The surface this binder covers is a largely helical patch of BamD, an outer membrane protein assembly factor from Maribacter, where aromatic side chains lie among charged ones. The structures and outcomes described here are all computer predictions, and none has been measured in a laboratory.

The target, possibly one domain of the protein: MRQFFVLGVLLVVFQSCSEYQKVLKKDDVKAKYDMAEKLYNEEDYKRANRLFEQIAPKYVGKPQGERVMFFLADSYFERGDYNMAGYQFERFIKSYPKSDKLAEASFIGAKSYYELSPRYSLDRDRHG

The starting design, an 84-residue minibinder: DLAHEIAMPDFLRGLQNIPGLPPELRRKVREAVERFVESGDMRDFERVEELVGQASPEQQRLIRKLVADLLGVKIKQVKRERRQ

This is the structural model for those sequences.
């Protein structure tokens, strides 16, 4: 009974990885975006971030790219990549100065800065 | 190192409890943090950092910790609000 449950869980996980790999290789921006958003909502920020990275270049500097560029930055933050998160939120703020997401971008950018800063980490990283 | 989060009342209490922090600097830090939380403008955050730099190294560490924990709560709040 427990053995069949574990096997069933493993098969579902394996099928999900295979579907992700297919979307990674597919030249289909909509499919990539839909899966990235799904993975983001599932808190799989690493895989979501990778898909957002693939589609972001098509939107750099474009008004319709605001949502994609915001989620690119936020997926870096959520996966713990504070260096890229801080950088990408600063880019977002400069690129979309009228966005209704500026407050959120500023807070997350500031938080990323605090998590990254060497002056703060020297005292915090004592235990190691 | 899991994020520790605090609300504004907890931030204010933490700020009051920092040993040796001059009352005038404490007031300026409080006001600058409140302004940043309201505005979401990075220039207001830069003011927070300027004021924190006037404190002793240990006070700076304590204030920055309180600010970081407060920002974690604010991030969750604004994300909840944007779900539409």
């Amino acid at each position: 009974m427990r053995q069949f449950f574990v096997l069933g869980v493993l098969l579902v996980v394996f099928q999900s990885c295979s579907e992700y790999q297919k979307v990674l290789k597919k030249d289909d921006v909509k499919a990539k975006y839909d899966m990235a958003e799904k993975l983001y909502n599932e808190e799989d920020y690493k895989r979501a971030n990778r898909l957002f990275e693939q589609i972001a270049p098509k939107y750099v500097g474009k008004p319709q790219g605001e949502r994609v560029m915001f989620f690119l930055a936020d997926s870096y933050f959520e996966r713990g990549d504070y260096n890229m998160a801080g950088y990408q939120f600063e880019r977002f703020i400069k690129s979309y100065p009228k966005s209704d997401k500026l407050a959120e971008a500023s807070f997350i950018g500031a938080k990323s800065y605090y998590e990254l800063s060497p002056r703060y980490s020297l005292d915090r990283d004592r235990h190691g | 190192d899991l994020a520790h989060e605090i609300a504004m009342p907890d931030f204010l209490r933490g700020l009051q409890n920092i040993p040796g922090l001059p009352p005038e600097l404490r007031r300026k830090v409080r006001e600058a943090v409140e302004r940043f939380v309201e505005s979401g403008d990075m220039r207001d955050f830069e003011r927070v950092e300027e004021l924190v730099g006037q404190a002793s190294p240990e006070q700076q560490r304590l204030i920055r910790k309180l600010v970081a924990d407060l920002l974690g709560v604010k991030i969750k709040q604004v994300k909840r609000e944007r779900r539409q």

Edits are always to the binder. Each variant is built on the incumbent, the best design so far, and compared with it.

What happens with methionine in place of Phe36 and isoleucine in place of Val37? Both sit in the second helix, where Phe36 lies against the target's Ser106, Phe107 and Ala110, and Val37 grazes Phe107. Computed binding drops sharply, and no reliable pose emerges. A flexible chain may substitute badly for a flat ring, though either edit could be responsible.

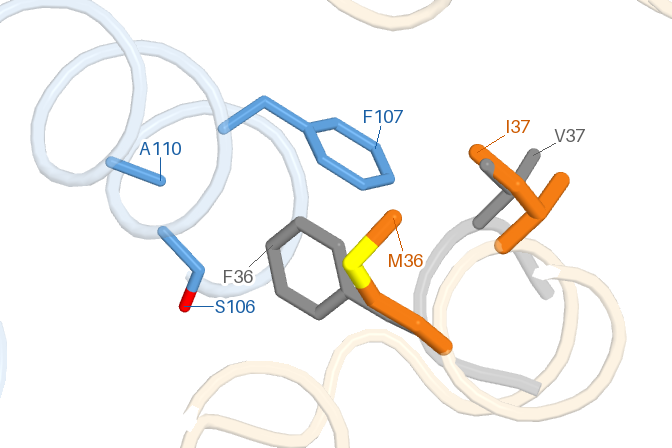
Methionine 36 and isoleucine 37, overlaid on the incumbent's pose near target Ser106, Phe107 and Ala110, with old side chains gray, new ones orange and target residues blue. The close-ups each come from a single predicted structure, whose polar contacts are dashed; the text follows the consensus of the predictions, so the two can differ.

How about tyrosine in place of Phe36, isoleucine in place of Gly40, leucine in place of Glu49 and phenylalanine in place of Lys74? On the target, the backbone of loop residue Gly40 hydrogen-bonds to Ser106, Glu49 bonds to Tyr120, and Lys74, like Phe36, rests on Phe107. Predicted binding is about unchanged, so the incumbent stays. Tyr36 keeps a ring against the target's Phe107 and hydrogen-bonds to Ser106, Ile40 reaches Leu102 and Ala103, and Phe74 still meets Phe107. Leu49 loses contact, so gains and losses may cancel.

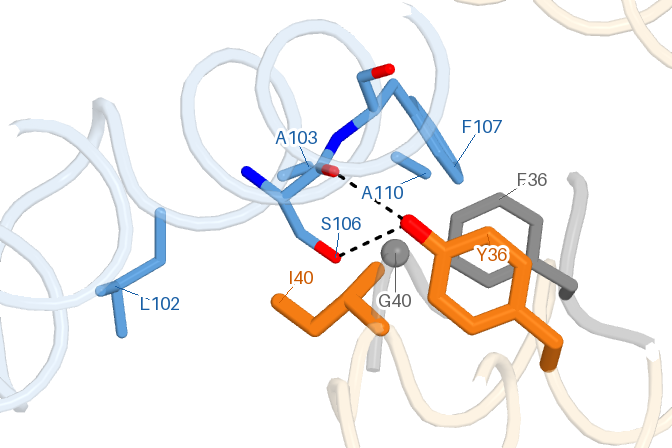
Tyrosine 36 and isoleucine 40 beside target Leu102, Ala103, Ser106, Phe107 and Ala110.

What follows from asparagine in place of Met42, methionine in place of Glu49, tyrosine in place of Lys79 and isoleucine in place of Arg82? Met42 touches the target's Ser106, and Glu49 its Tyr120. In the fourth helix, Lys79 forms salt bridges with target Asp74 and Glu78, and Arg82 with Glu104. This is a far poorer predicted binder, with no dependable placement. Removing positive charges that face an acidic patch is a plausible cause.

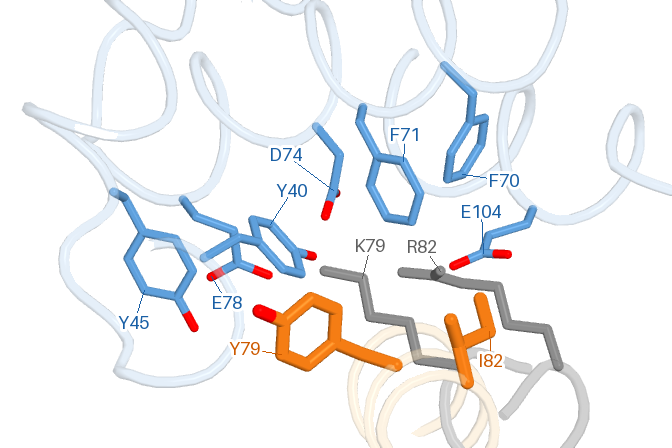
Tyrosine 79 and isoleucine 82, overlaid on the incumbent's pose near target Asp74, Glu78 and Glu104.

Does it matter if asparagine goes in place of Asp1 and leucine in place of Phe36? Asp1 makes no lasting contact, while Phe36 covers the target's Ser106, Phe107 and Ala110. A large predicted loss follows, and the pose becomes uncertain. Suspicion falls on position 36, where hydrophobicity alone may not be enough.

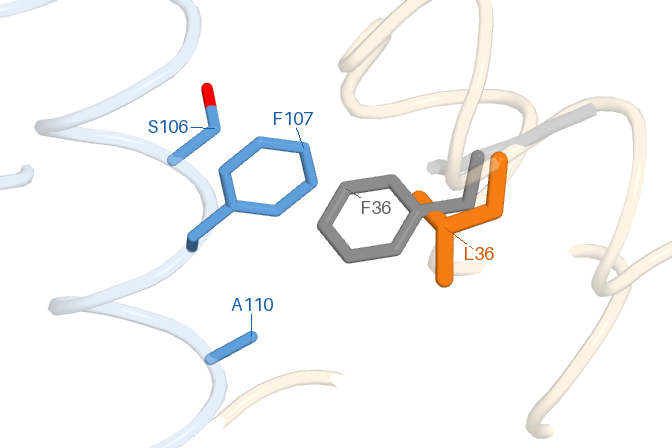
Leucine 36, overlaid on the incumbent's pose near target Ser106, Phe107 and Ala110.

And with valine in place of Ala68 and phenylalanine in place of Lys79? Ala68, in the fourth helix, touches the target's Tyr114, and Lys79 pairs with Asp74 and Glu78. Computed binding goes far down, leaving no trustworthy complex. Phenylalanine cannot form salt bridges, and branched valine may crowd its site.

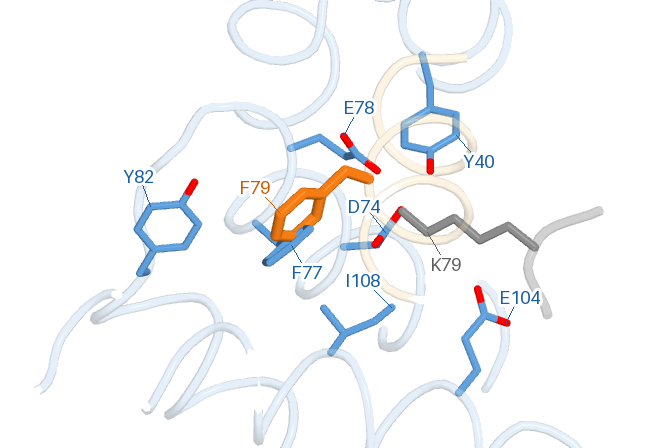
Phenylalanine 79, overlaid on the incumbent's pose near target Asp74, Phe77 and Glu78.

What comes of tyrosine in place of Val78 and histidine in place of Arg82? Val78 lies against the target's Glu104 and Phe107, and Arg82 pairs with that same glutamate. The predicted gain is large, and this variant becomes the incumbent. Tyr78 extends the packing to target Ala103, while His82 makes no stable contact. Elsewhere, the binder's Glu49 now meets target Tyr113, and its Leu71 meets Lys111. Broader packing may outweigh the lost salt bridge, but neither edit is tested alone.

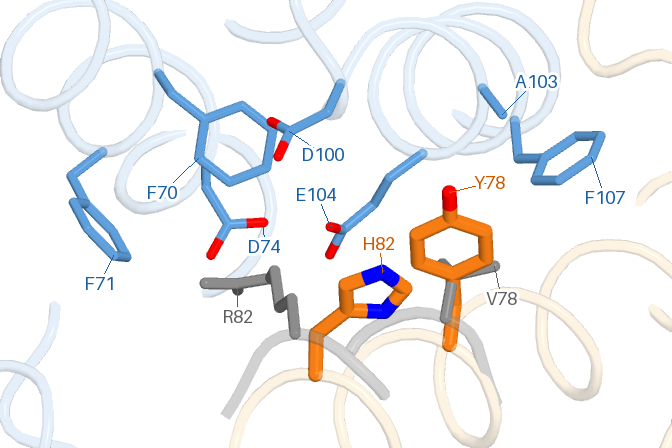
Tyrosine 78 and histidine 82 beside target Ala103, Glu104 and Phe107.

Where do tryptophan in place of Val67 and aspartate in place of Leu71 lead? Val67 touches the target's Tyr114, and Leu71, a helical turn along, nestles against Phe107, Ala110 and Lys111. The variant is a much poorer predicted binder and has no convincing pose. Burying a charge on a mostly nonpolar surface is probably costly, and tryptophan may be too bulky.

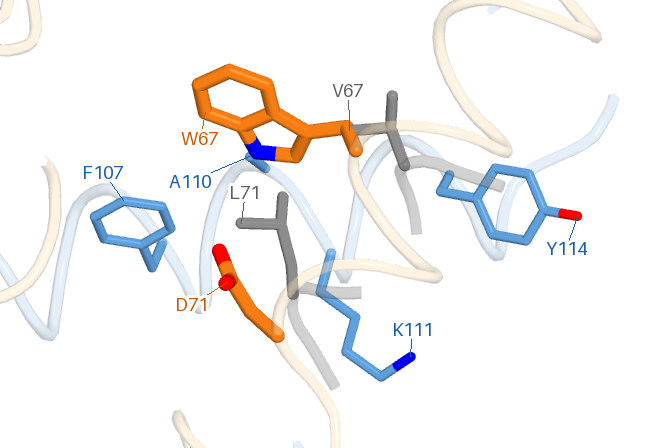
Tryptophan 67 and aspartate 71 with target Phe107, Ala110, Lys111 and Tyr114.

What about alanine in place of Arg61, valine in place of Leu71, leucine in place of Ile75 and alanine in place of Lys79? Arg61 has no regular partner. Leu71 and Ile75 share the target's Phe107 and Lys111, Ile75 also reaches Phe77 and Ile108, and Lys79 holds its salt bridges. Computed binding falls steeply, with no settled pose. The hydrophobic swaps look mild, so the missing lysine is a suspect, although altered shapes could also spoil the fit.

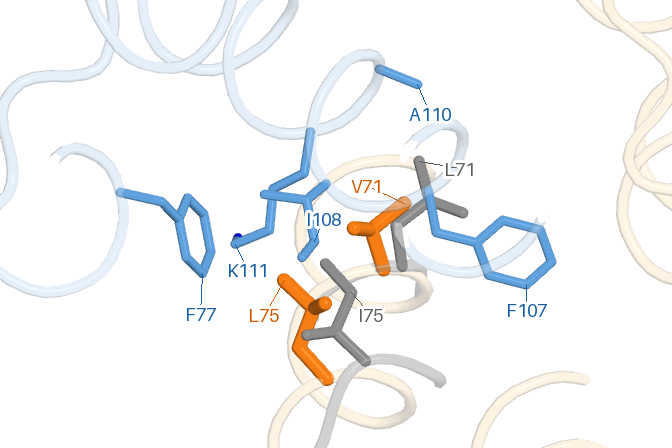
Valine 71 and leucine 75, overlaid on the incumbent's pose near target Phe77, Phe107, Ile108 and Lys111.

How does the design respond to valine in place of Gly40, tyrosine in place of Met42, tryptophan in place of Gly72 and glutamate in place of Tyr78? On the target, Gly40 bonds to Ser106, Met42 touches Ile93 and Ser106, Gly72 brushes Lys111, and Tyr78 covers Ala103, Glu104 and Phe107. The result is a heavy predicted loss without a reliable pose. Tryptophan may lack room, and the new glutamate may be repelled by the target's Glu104.

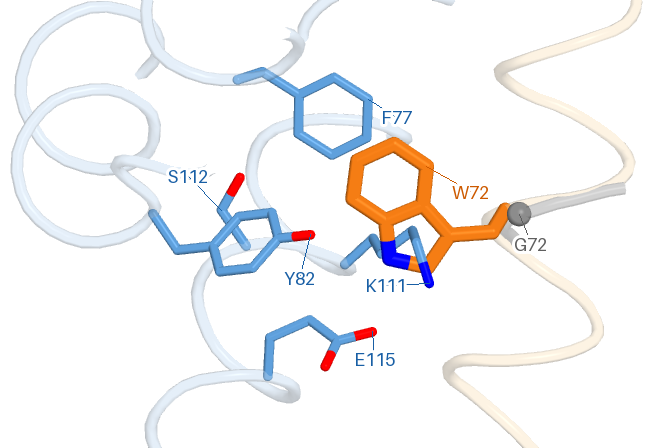
Tryptophan 72, overlaid on the incumbent's pose near target Phe77, Lys111 and Glu115.

What is the effect of tyrosine in place of Ala68 and glutamine in place of Leu71? The backbone of Ala68 now hydrogen-bonds to the target's Lys111, and Leu71 sits against Phe107, Ala110 and Lys111. Computed binding goes down a long way, and the placement is unresolved. The likely trouble is a large ring in a tight space, a polar group on a greasy patch, or both.

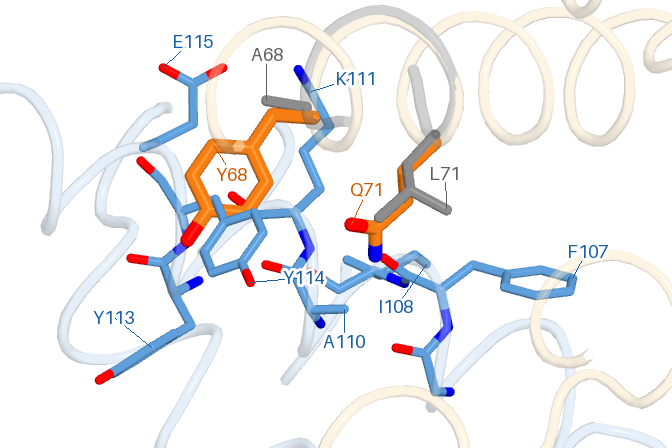
Tyrosine 68 and glutamine 71, overlaid on the incumbent's pose near target Phe107, Ala110, Lys111 and Tyr114.

What if serine goes in place of Gly40, tyrosine in place of Glu49, arginine in place of Leu71 and glutamine in place of Lys74? Gly40 bonds to the target's Ser106, Glu49 lies along Tyr113 and bonds to Tyr114, and Leu71 and Lys74 both touch Phe107. This makes a far poorer predicted binder, lacking a credible pose. Arginine would put a positive charge near the target's Lys111, fitting the idea that position 71 needs to be nonpolar.

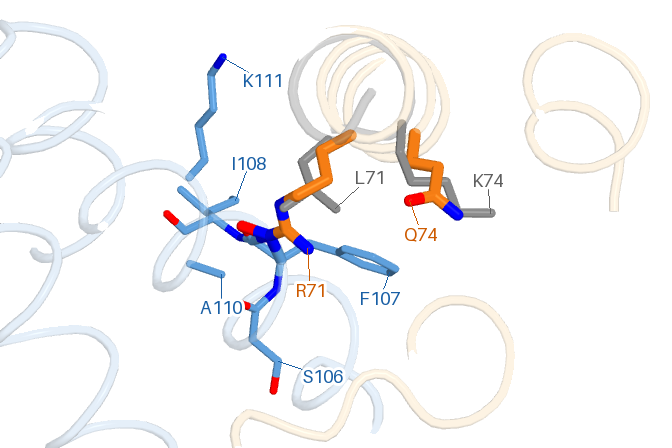
Arginine 71 and glutamine 74 beside target Phe107, Ala110 and Lys111.

How do aspartate in place of Ser39, serine in place of Asp41, glutamine in place of Pro57 and tryptophan in place of Lys79 fare? Ser39 and Asp41 only skim the target's Ala103 and Ser106, Pro57 has no steady partner, and Lys79 bridges Asp74 and Glu78. The predicted loss is severe, and no clear pose remains. Since the other positions hardly engage the target, the lysine edit is the likeliest cause.

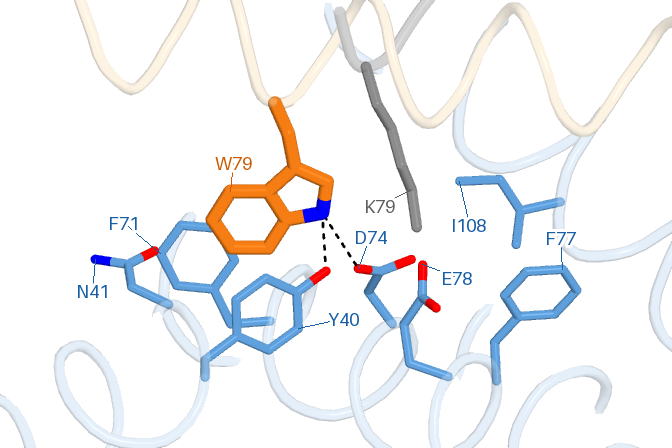
Tryptophan 79 near target Asp74, Phe77, Glu78 and Ile108.

What results from aspartate in place of both Pro57 and Ala68, tyrosine in place of Lys79 and glutamine in place of Arg83? Pro57 is free of the target, Ala68 bonds to its Lys111, Lys79 pairs with Asp74 and Glu78, and Arg83 grazes Asn41. Computed binding goes down markedly. Asp68 forms a salt bridge with target Lys111 but sits near the like-charged Glu115. Tyr79 hydrogen-bonds to target Asp74 and Glu78, apparently a weak substitute for charge pairing. Positions 57 and 83 make no lasting contact.

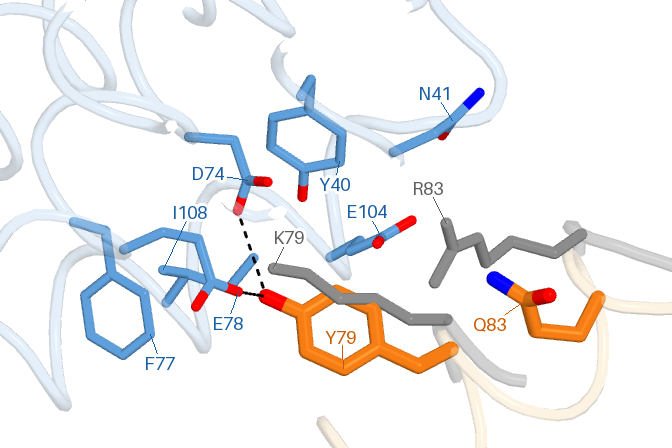
Tyrosine 79 and glutamine 83 with target Asn41, Asp74, Glu78 and Ile108.

What changes with isoleucine in place of both Met42 and Leu71, alanine in place of Phe45 and leucine in place of Arg61? On the target, Met42 touches Ile93 and Ser106, Leu71 meets Phe107, Ala110 and Lys111, and Phe45, in the third helix, covers Ala110, Tyr113 and Tyr114. Arg61 has no partner. Computed binding holds roughly level, and the incumbent remains. Ala45 loses contact, but both isoleucines preserve their predecessors' packing. Ile42 adds a backbone bond to target Ser106 and Ile71 reaches Tyr114, perhaps compensating for the missing ring.

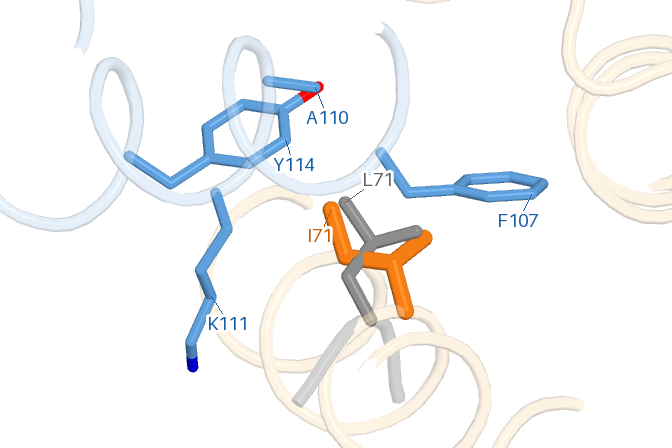
Isoleucine 71 against target Phe107, Ala110, Lys111 and Tyr114.

What do histidine in place of Gly53, serine in place of Ala68, valine in place of Tyr78 and arginine in place of His82 bring? The latter two restore the starting residues. Gly53 and His82 have no steady partners, Ala68 bonds to the target's Lys111, and Tyr78 covers Ala103, Glu104 and Phe107. This is a better predicted binder and the new incumbent. Ser68 keeps the backbone bond, adds a side-chain hydrogen bond to target Lys111 and touches Tyr114. Arg82 regains its salt bridge, Val78 gives up target Ala103, and His53 stays unengaged. A small, uncharged hydroxyl plausibly suits position 68, though serine's share is not isolated.

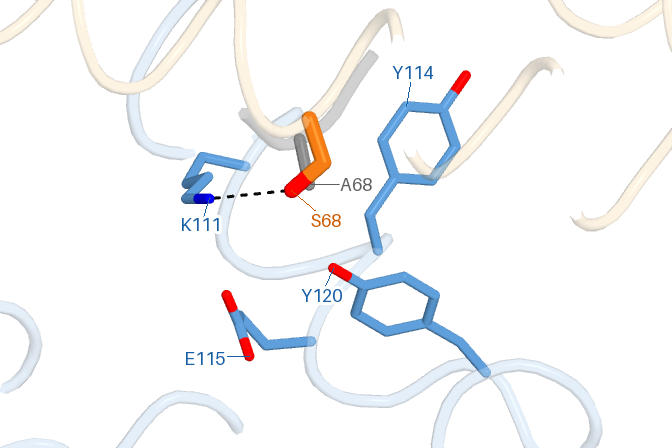
Serine 68 beside target Lys111, Tyr114, Glu115 and Tyr120.

What about leucine in place of Gly40 and histidine in place of Met42? Both old residues meet the target's Ser106, Gly40 through its backbone. A large predicted loss results. Leu40 keeps that bond and adds packing on target Ala103 and Phe107, while His42 leaves Ser106 and only brushes Ile93. Since isoleucine appeared at position 40 without an overall penalty, losing the nonpolar side chain at 42 seems the likelier explanation.

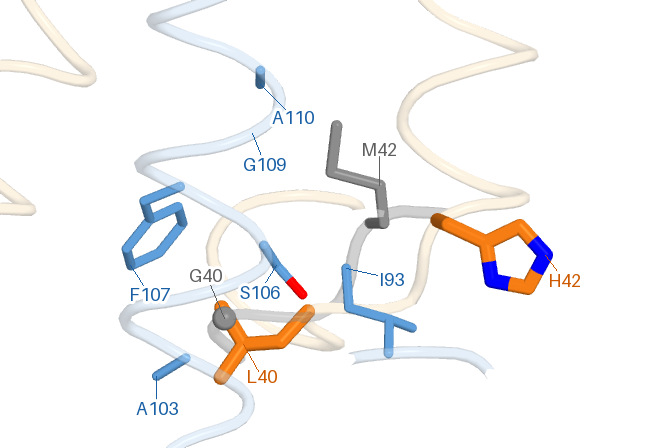
Leucine 40 and histidine 42 with target Ile93, Ala103, Ser106 and Phe107.

How does the binder take tryptophan in place of both Phe36 and Gly40, tyrosine in place of Val78 and aspartate in place of Lys79? Phe36 and Gly40 adjoin the target's Ser106, Val78 touches Glu104 and Phe107, and Lys79 pairs with Asp74 and Glu78. Computed binding plunges, and no pose can be trusted. Tyr78 has featured in a predicted gain, so crowding by the tryptophans or repulsion of aspartate by the acidic patch is more plausible.

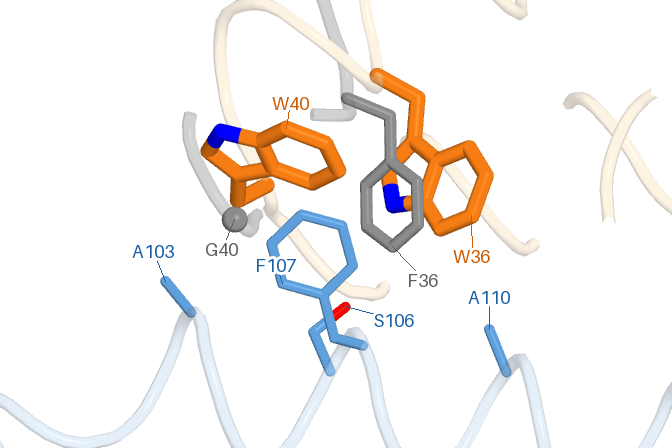
Tryptophans 36 and 40 near target Ala103, Ser106, Phe107 and Ala110.

What happens with serine in place of Phe36 and leucine in place of Val67? Phe36 covers the target's Ser106, Phe107 and Ala110, and Val67 touches Tyr114. The variant is a poorer predicted binder. Leu67 keeps its contact, but Ser36 scarcely reaches target Phe107. The binder's Phe45 trades target Tyr113 and Tyr114 for Phe107, perhaps filling the vacancy, and its Glu49 loses the bond to Tyr114. The contacts do not explain why this costs less than the variants with methionine or leucine at 36.

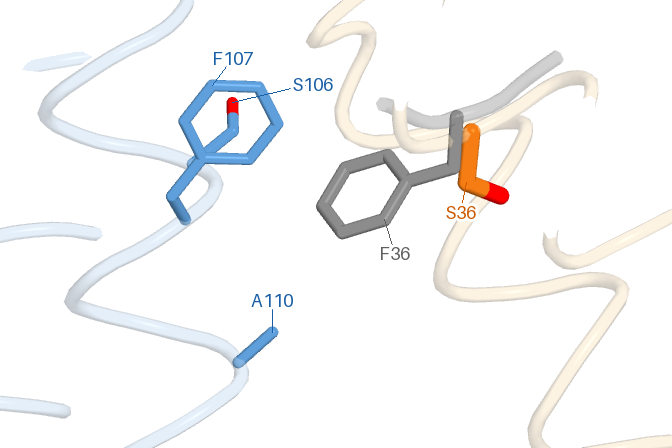
Serine 36 near target Ser106, Phe107 and Ala110.

The best design overall is the incumbent carrying His53 and Ser68: DLAHEIAMPDFLRGLQNIPGLPPELRRKVREAVERFVESGDMRDFERVEELVHQASPEQQRLIRKLVSDLLGVKIKQVKRERRQ

Those are its only differences from the start, yet it is a far better predicted binder, with a confidently modelled interface.

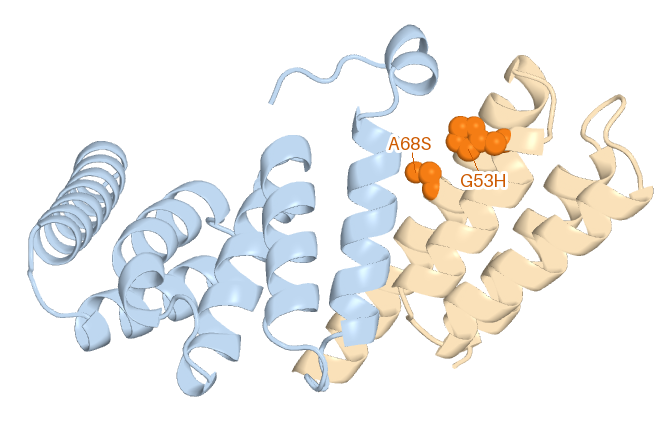
The final complex, with the target pale blue, the binder pale orange and side chains that differ from the start as orange spheres.

Because edits always come in groups, the lessons for single positions are inferences. The predictions favor a binder that covers the target's helix from Ser106 to Tyr114 with well-fitted, mostly nonpolar side chains: phenylalanine or tyrosine at 36, methionine or isoleucine at 42, leucine or isoleucine at 71, and isoleucine retained at 75. Position 68 appears to suit a small residue, preferably serine, which can hydrogen-bond to the target's Lys111.

They also favor lysine at 79, facing the target's Asp74 and Glu78, since every variant replacing it is a large predicted loss. Nearby, either Val78 with Arg82 or Tyr78 with His82 serves, and Phe45 can be given up in at least one combination. The choices to avoid are polar or charged side chains at 71, bulk or negative charge at 68, polar replacements at 42, loss of the ring at 36, and loss of the positive charge at 79.